# A nanobody on a Streptomyces barrel-like domain

The surface this nanobody covers belongs to an allene oxide cyclase barrel-like domain-containing protein from Streptomyces. Hydrophobic L61, F99, I120 and L122 lie beside a loop bearing acidic E98 and D100, with the Q34–E37 segment and the terminal R124 completing the site. All structures and binding effects here, however plausible, are computed rather than measured.

Target: MQQTRFSANSEGSPAQGDRTVFRSLLFDTDDKNQVGETDGTCTTTTVENGGAEECVVTYTLAGGRLSVQGMVFGVLTTGRPTLPPPSFDNAITGGTGEFDQARGQVHADTIGTGKRRCTIDLDR

Starting nanobody: QVQLQESGGGLVQAGGSLRLSCAASGQVRSIIRMGWFRQAPGKEREFVALILLIGGRTYYADSVQGRFTISRDNAETTVYLQMNSLKPEDTAVYYCAARNLFSPYGSDGYDYWGQGTQVTVSS

The two are predicted to dock like this:
Amino acid sequence: MQQTRFSANSEGSPAQGDRTVFRSLLFDTDDKNQVGETDGTCTTTTVENGGAEECVVTYTLAGGRLSVQGMVFGVLTTGRPTLPPPSFDNAITGGTGEFDQARGQVHADTIGTGKRRCTIDLDR
Amino acid sequence: QVQLQESGGGLVQAGGSLRLSCAASGQVRSIIRMGWFRQAPGKEREFVALILLIGGRTYYADSVQGRFTISRDNAETTVYLQMNSLKPEDTAVYYCAARNLFSPYGSDGYDYWGQGTQVTVSS
């Protein structure tokens, strides 16, 4: 995972408006073959009540792209990034190519250091 | 893994109709595209029709446009090829094929193939 964080304040403490820009490779379940990538941003909407961020992510796969968006809650514990990162659900809001008219959900779980399992549920 | 099984082939007179079925089994929730191909003796396998399981969009080869219709059941594990106004030139082995959501990045084409079903159109 390649990730860059942009702090909204000069002190670098967590703040509303913090932005993370990231790119992650997608592999099959055996971690042997690349099947795609994700590229996106998350923006901190609040640092209160365990923190929250809104994410906009594009999944690039062999058949086309998926547009994915949603909130992640519980991203801060005692003012610091929650470890392990929380699970979340994002909406599939559209797609291109073979994913034209796509809708559905993506569920993400942290399964190791720097590794997430993505479950893509496309409406048929 | 996904297995594809064709059925519905047979002998029919020109002008007649047949309906082919392709049943998918195994990890079918990952299939995003299914299609039909055909191969006549001594010829290369050619595209006939496909359906995108996301959104339901269909595409046809020019040679079958208006005569053949690809469709799917509500469970999305079986696709059909309705073949109307059949011609002797439609005689071939018809193959079902499927593409996985998680095909290798950069790949194009189909990941799984059936064994085929014979269609013979007599004059």

Numbering is sequential along each chain, not by an antibody scheme. Edited residues are the binder's, and the residues they touch are the target's. Each variant is made from, and compared with, the best design so far, called the working design.

## Around the acidic loop

L52→A shortens a CDR2 leucine that packs against E98. Predicted affinity falls. Alanine hardly reaches the glutamate, suggesting that the leucine's length provides useful cover for its side chain.

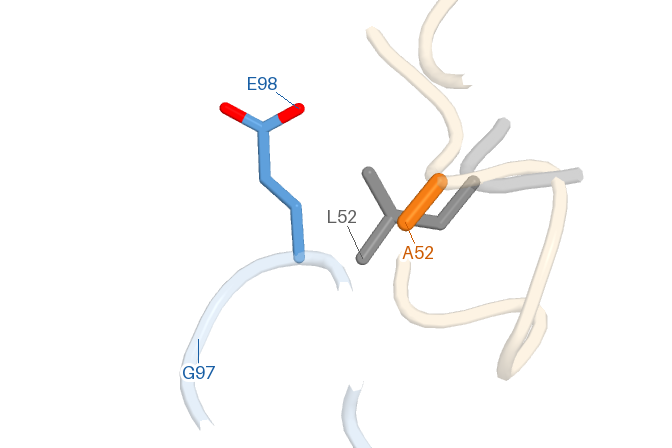
L52→A near target G97 and E98, with the old side chain gray, the new one orange and target residues blue. Here and below, any dashes link polar atoms that lie close in one sampled model; the text goes by what most predictions agree on, which may be fewer bonds.

G55→S adds a side chain where CDR2 only brushes D100 and Q101. Predicted affinity rises, and the working design adopts S55. Serine touches these residues just as lightly, and binder I54 loses its packing on R124, so the contacts do not explain the gain.

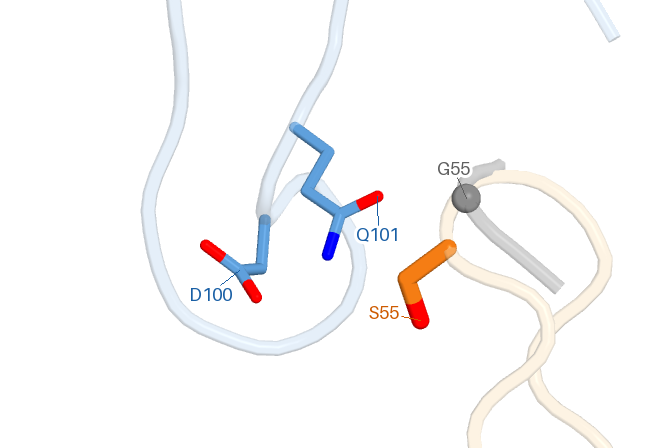
G55→S beside target D100 and Q101.

V28→T alters a CDR1 residue with no lasting target contact. The edit is predicted to be tolerated, without benefit, and V28 stays. The similarly shaped threonine also finds no steady partner. Binder Y105 loses a hydrogen bond to E37, apparently at little cost.

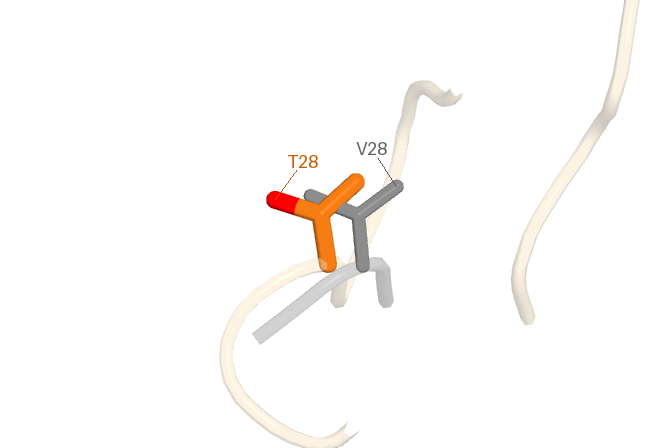
V28→T, with no target residue near enough to draw.

S55→A removes the hydroxyl next to D100 and Q101. Predicted binding is essentially unchanged, so serine remains. Alanine packs on Q101, while binder I54 slips off L122. The hydroxyl seems dispensable, and either small side chain may restrain the loop more than glycine does.

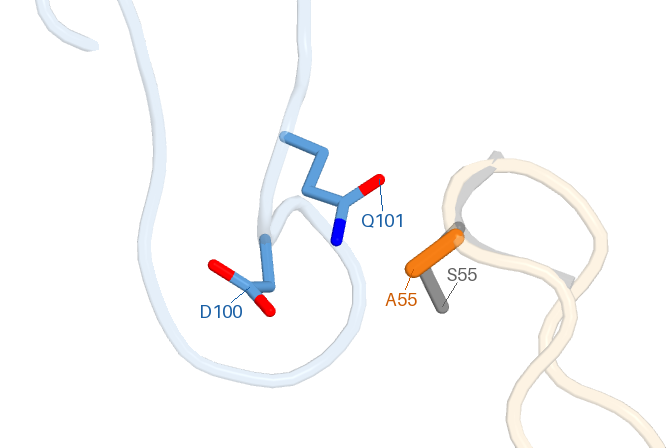
S55→A beside target D100 and Q101.

L52→K puts a positive charge in place of the leucine resting on E98. This variant scores below the working design. Lysine hydrogen-bonds to the G97 backbone instead of pairing with E98. Binder F102 gains packing on L61, but binder R99 loses its E98 salt bridge and Y105 its hold on Q34. Another cation may disturb an already satisfied site.

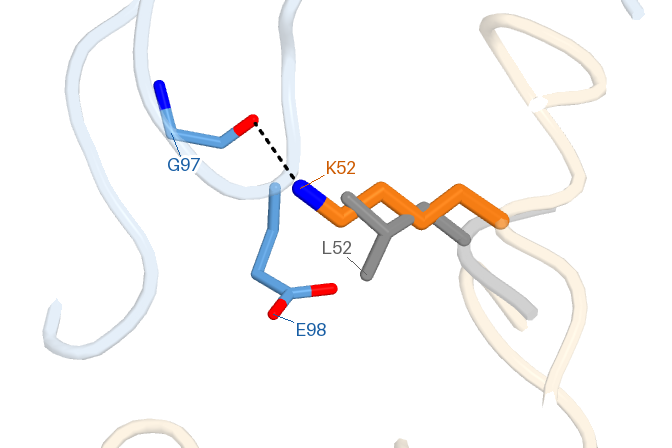
L52→K near target G97 and E98.

## The central contacts and their flanks

R33→G + R99→I + L101→V replaces two arginines that form salt bridges with E98, along with a leucine packed against F99, I120 and L122. Predicted binding is far weaker, and the model cannot place the binder reliably. Losing charge pairing and hydrophobic reach together is a likely cause, though their shares cannot be separated.

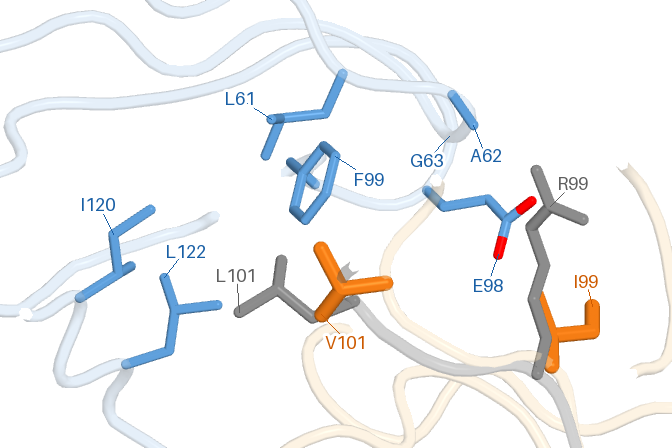
L101→V and R99→I overlaid on the working design's pose, with target L61, E98, F99, I120 and L122 among the residues drawn.

R33→N + I54→W + G106→F changes an E98 partner, an isoleucine lying on F99, A102 and L122, and a glycine grazing A62. The calculation strongly disfavors the combination and yields no dependable complex. Asparagine cannot form a salt bridge, and the added rings may crowd the interface.

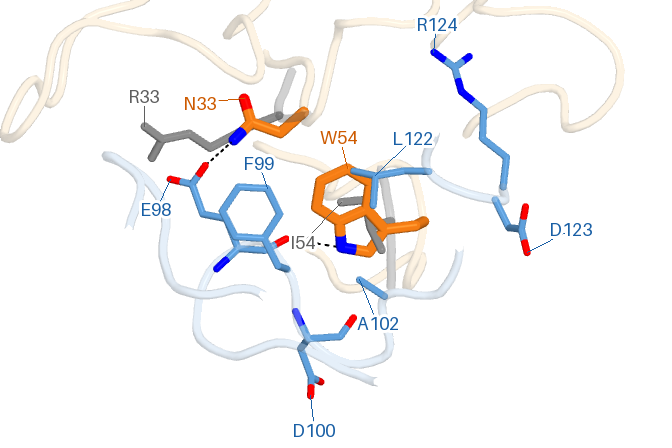
I54→W and R33→N, with target E98, F99, A102 and L122 among the residues drawn.

S103→D introduces an acid where CDR3 lightly touches V35 and A62. It is predicted to be damaging. The contacts remain as faint as before and offer no explanation, although a carboxylate may be costly to place beside nonpolar residues.

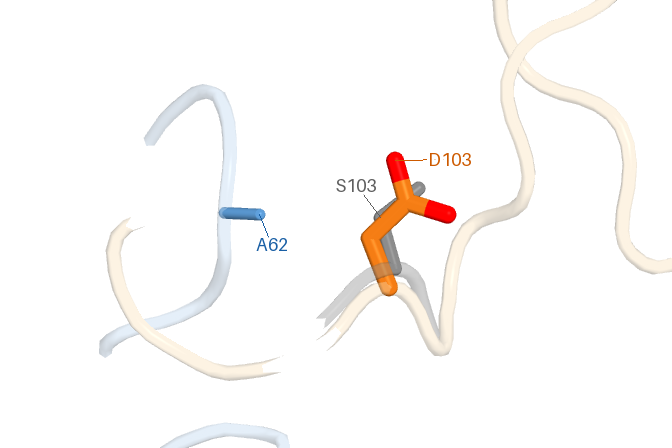
S103→D near target A62.

R57→K exchanges the CDR2 arginine paired with D100 for another cation. The variant scores level with the working design and is not retained. Lysine preserves the salt bridge, so charge appears to matter more than the group carrying it.

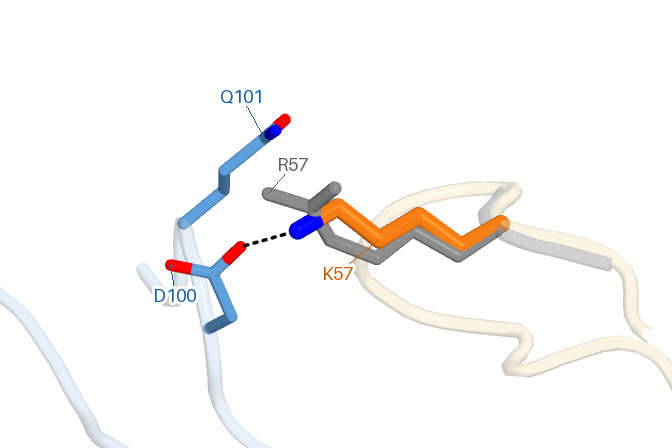
R57→K beside target D100 and Q101.

L53→K + I54→T + S103→T alters a leucine skimming R124, the isoleucine on F99, A102 and L122, and the serine near V35 and A62. Predicted affinity falls. K53 and T103 make only glancing contact. T54 keeps A102 and hydrogen-bonds to the E98 and D100 backbone, but leaves F99 and L122. CDR3 gains some packing while losing the R99 salt bridge to E98. The polar bonds may not repay these losses, though no edit is isolated.

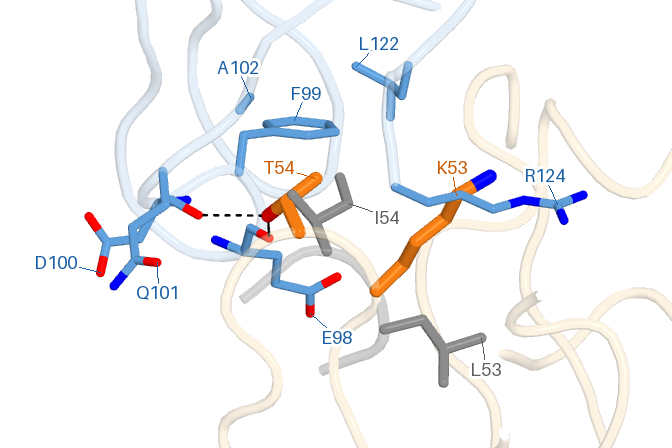
I54→T and L53→K, with target E98, F99, D100, A102, L122 and R124 among the residues drawn.

G106→W places a large ring at the CDR3 glycine that grazes A62. Predicted binding is weaker. Tryptophan merely brushes Q34, while binder R99 loses its salt bridge to E98 and Y105 its bond to E37. The bulk probably shifts the loop without finding a pocket.

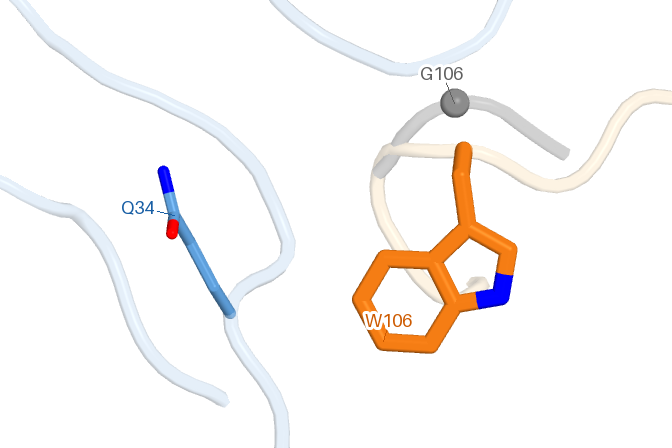
G106→W near target Q34.

## The terminal strand and neighboring contacts

L53→N makes the residue skimming R124 polar. The calculation disfavors it. Asparagine stays in marginal contact, binder E76 now packs on R124, and the Y105 bond to E37 disappears. Since V28→T loses that bond harmlessly, the contacts give no clear cause.

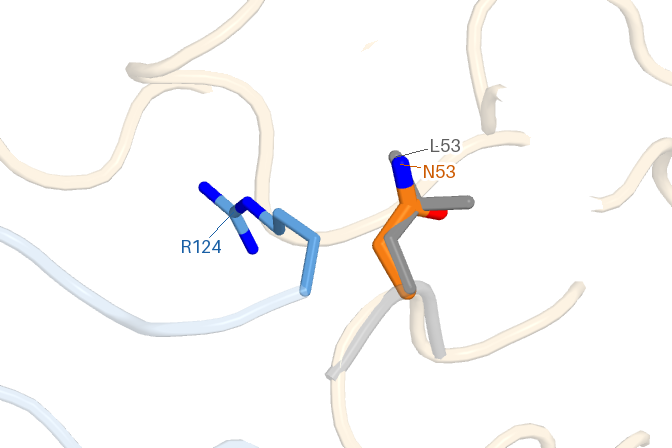
L53→N near target R124.

R29→L + I54→T + G106→L changes a CDR1 arginine with a salt bridge to D121 and a backbone hydrogen bond to R124, the isoleucine on F99, A102 and L122, and the glycine by A62. Predicted affinity falls steeply, leaving no trustworthy binding geometry. Lost charge, reduced packing and added bulk could all contribute.

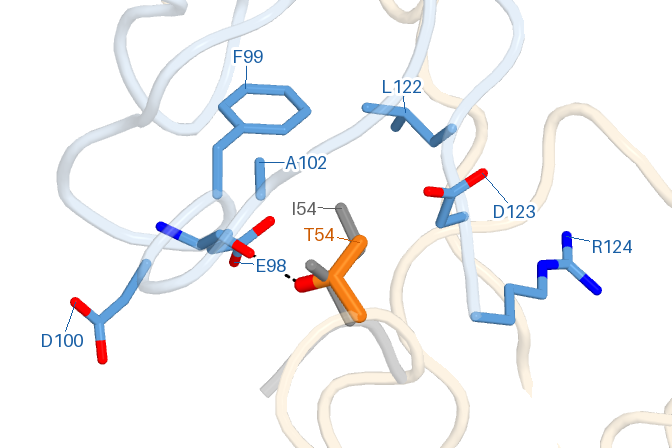
I54→T from this variant, with target F99, A102 and L122 among the residues drawn.

I31→A + R33→Y + L52→G edits a residue whose backbone bonds to R124 and two that contact E98. The variant scores far below the working design, and its placement is uncertain. It plausibly strips E98 of both a countercharge and nonpolar cover, consistent with the cost of L52→A alone.

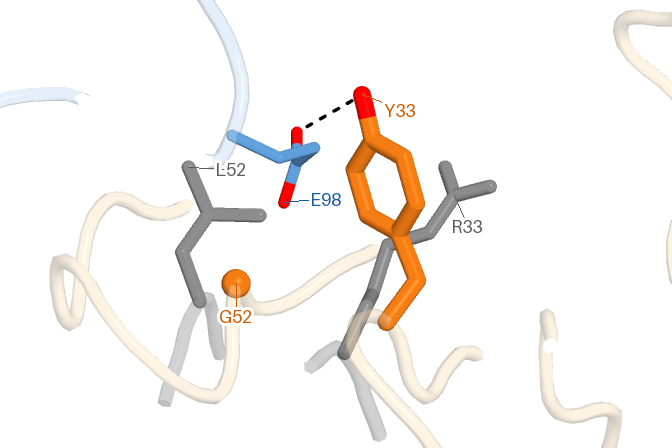
R33→Y and L52→G near target E98.

R29→G + R57→H + S107→L replaces the arginine engaging D121 and R124, the arginine paired with D100, and a serine at the edge of A62. The set is predicted to be damaging. G29 scarcely meets R124, H57 offers D100 only a hydrogen bond, and L107 remains peripheral. Binder L101 gains L61, but this probably cannot offset the lost charge pairing.

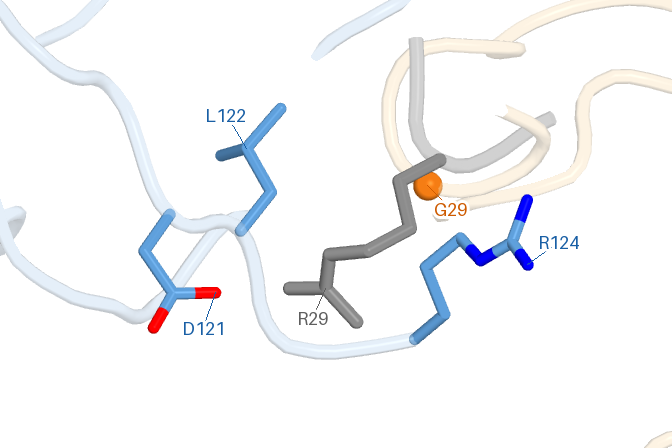
R29→G near target D121, L122 and R124.

F102→Y adds a hydroxyl to the CDR3 ring that packs on V35 and I120. The edit is predicted to be advantageous and joins the working design. Tyrosine leaves V35 but keeps its packing on I120 and hydrogen-bonds to that residue's backbone. This bond to the strand likely outweighs the contacts lost, which include binder L101 on L122 and Y105 with E37.

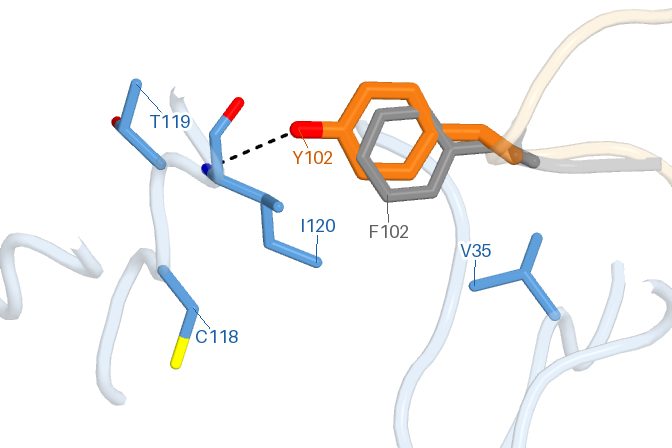
F102→Y near target V35, C118, T119 and I120.

V28→S + R33→K + R57→K changes a valine whose backbone now bonds to R124 and the arginines paired with E98 and D100. Predicted binding is stronger, and all three edits are carried forward. Those interactions survive, and K33 also packs on E98. Binder L53 settles on R124 and R99 on A62, while I32 leaves E98. R57→K was neutral alone, which points tentatively to the other edits or to their combination.

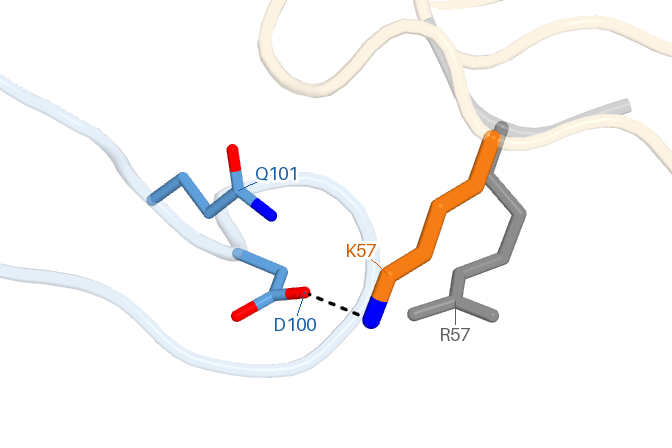
R57→K from this variant, beside target D100 and Q101.

R29→S + S103→A + S107→K replaces an arginine now close to the like-charged R124, a serine brushing V35 and A62, and another brushing A62. Predicted affinity falls sharply, and no reliable docking emerges. Any relief of repulsion apparently fails to compensate, but the responsible edit is unknown.

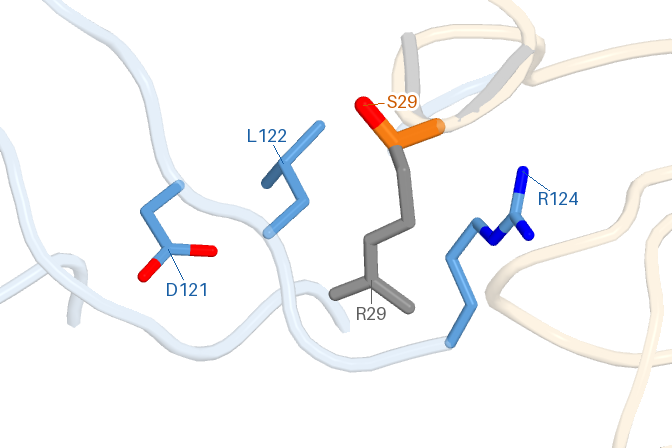
R29→S overlaid on the working design's pose, near target D121, L122 and R124.

## The interface as a whole

The best design carries V28→S + R33→K + G55→S + R57→K + F102→Y. Its predicted binding is far stronger than that of the starting nanobody, and its interface is modelled with confidence.

Final nanobody: QVQLQESGGGLVQAGGSLRLSCAASGQSRSIIKMGWFRQAPGKEREFVALILLISGKTYYADSVQGRFTISRDNAETTVYLQMNSLKPEDTAVYYCAARNLYSPYGSDGYDYWGQGTQVTVSS

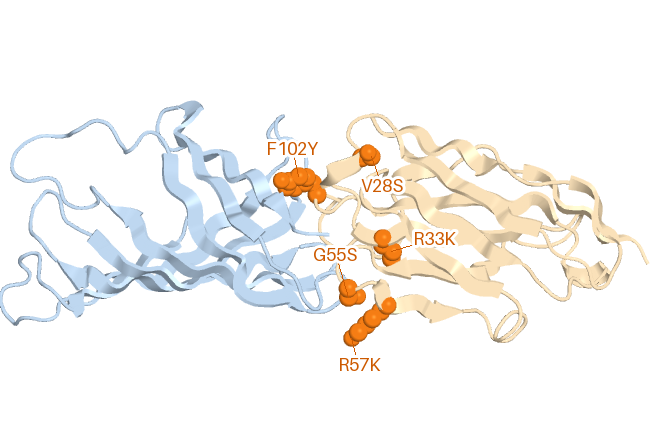
The final complex, with the target pale blue, the binder pale orange and side chains that differ from the start shown as orange spheres.

The predictions favor positive charges facing the acidic loop: binder K33 and R99 for target E98, and lysine or arginine at binder position 57 for D100. Beside them, leucine at 52 is preferred to alanine or lysine, and a small serine or alanine suits 55.

The target's hydrophobic patch around F99, I120 and L122 is covered by binder I32, I54 and L101, which are best kept aliphatic on this evidence. Tyrosine at 102 combines packing with a hydrogen bond to the I120 backbone. Binder Y105, never edited, spans target Q34–G36, T60 and L61. Target R124 is held by the backbone of binder S28 and I31, with help from L53 and framework N74 and T77.

The calculations disfavor an acid at binder position 103, bulk at 106 and asparagine in place of L53. Variants that remove the charge at 33, or replace R29 or I54, also have weaker predicted binding, though these changes appear only alongside other edits.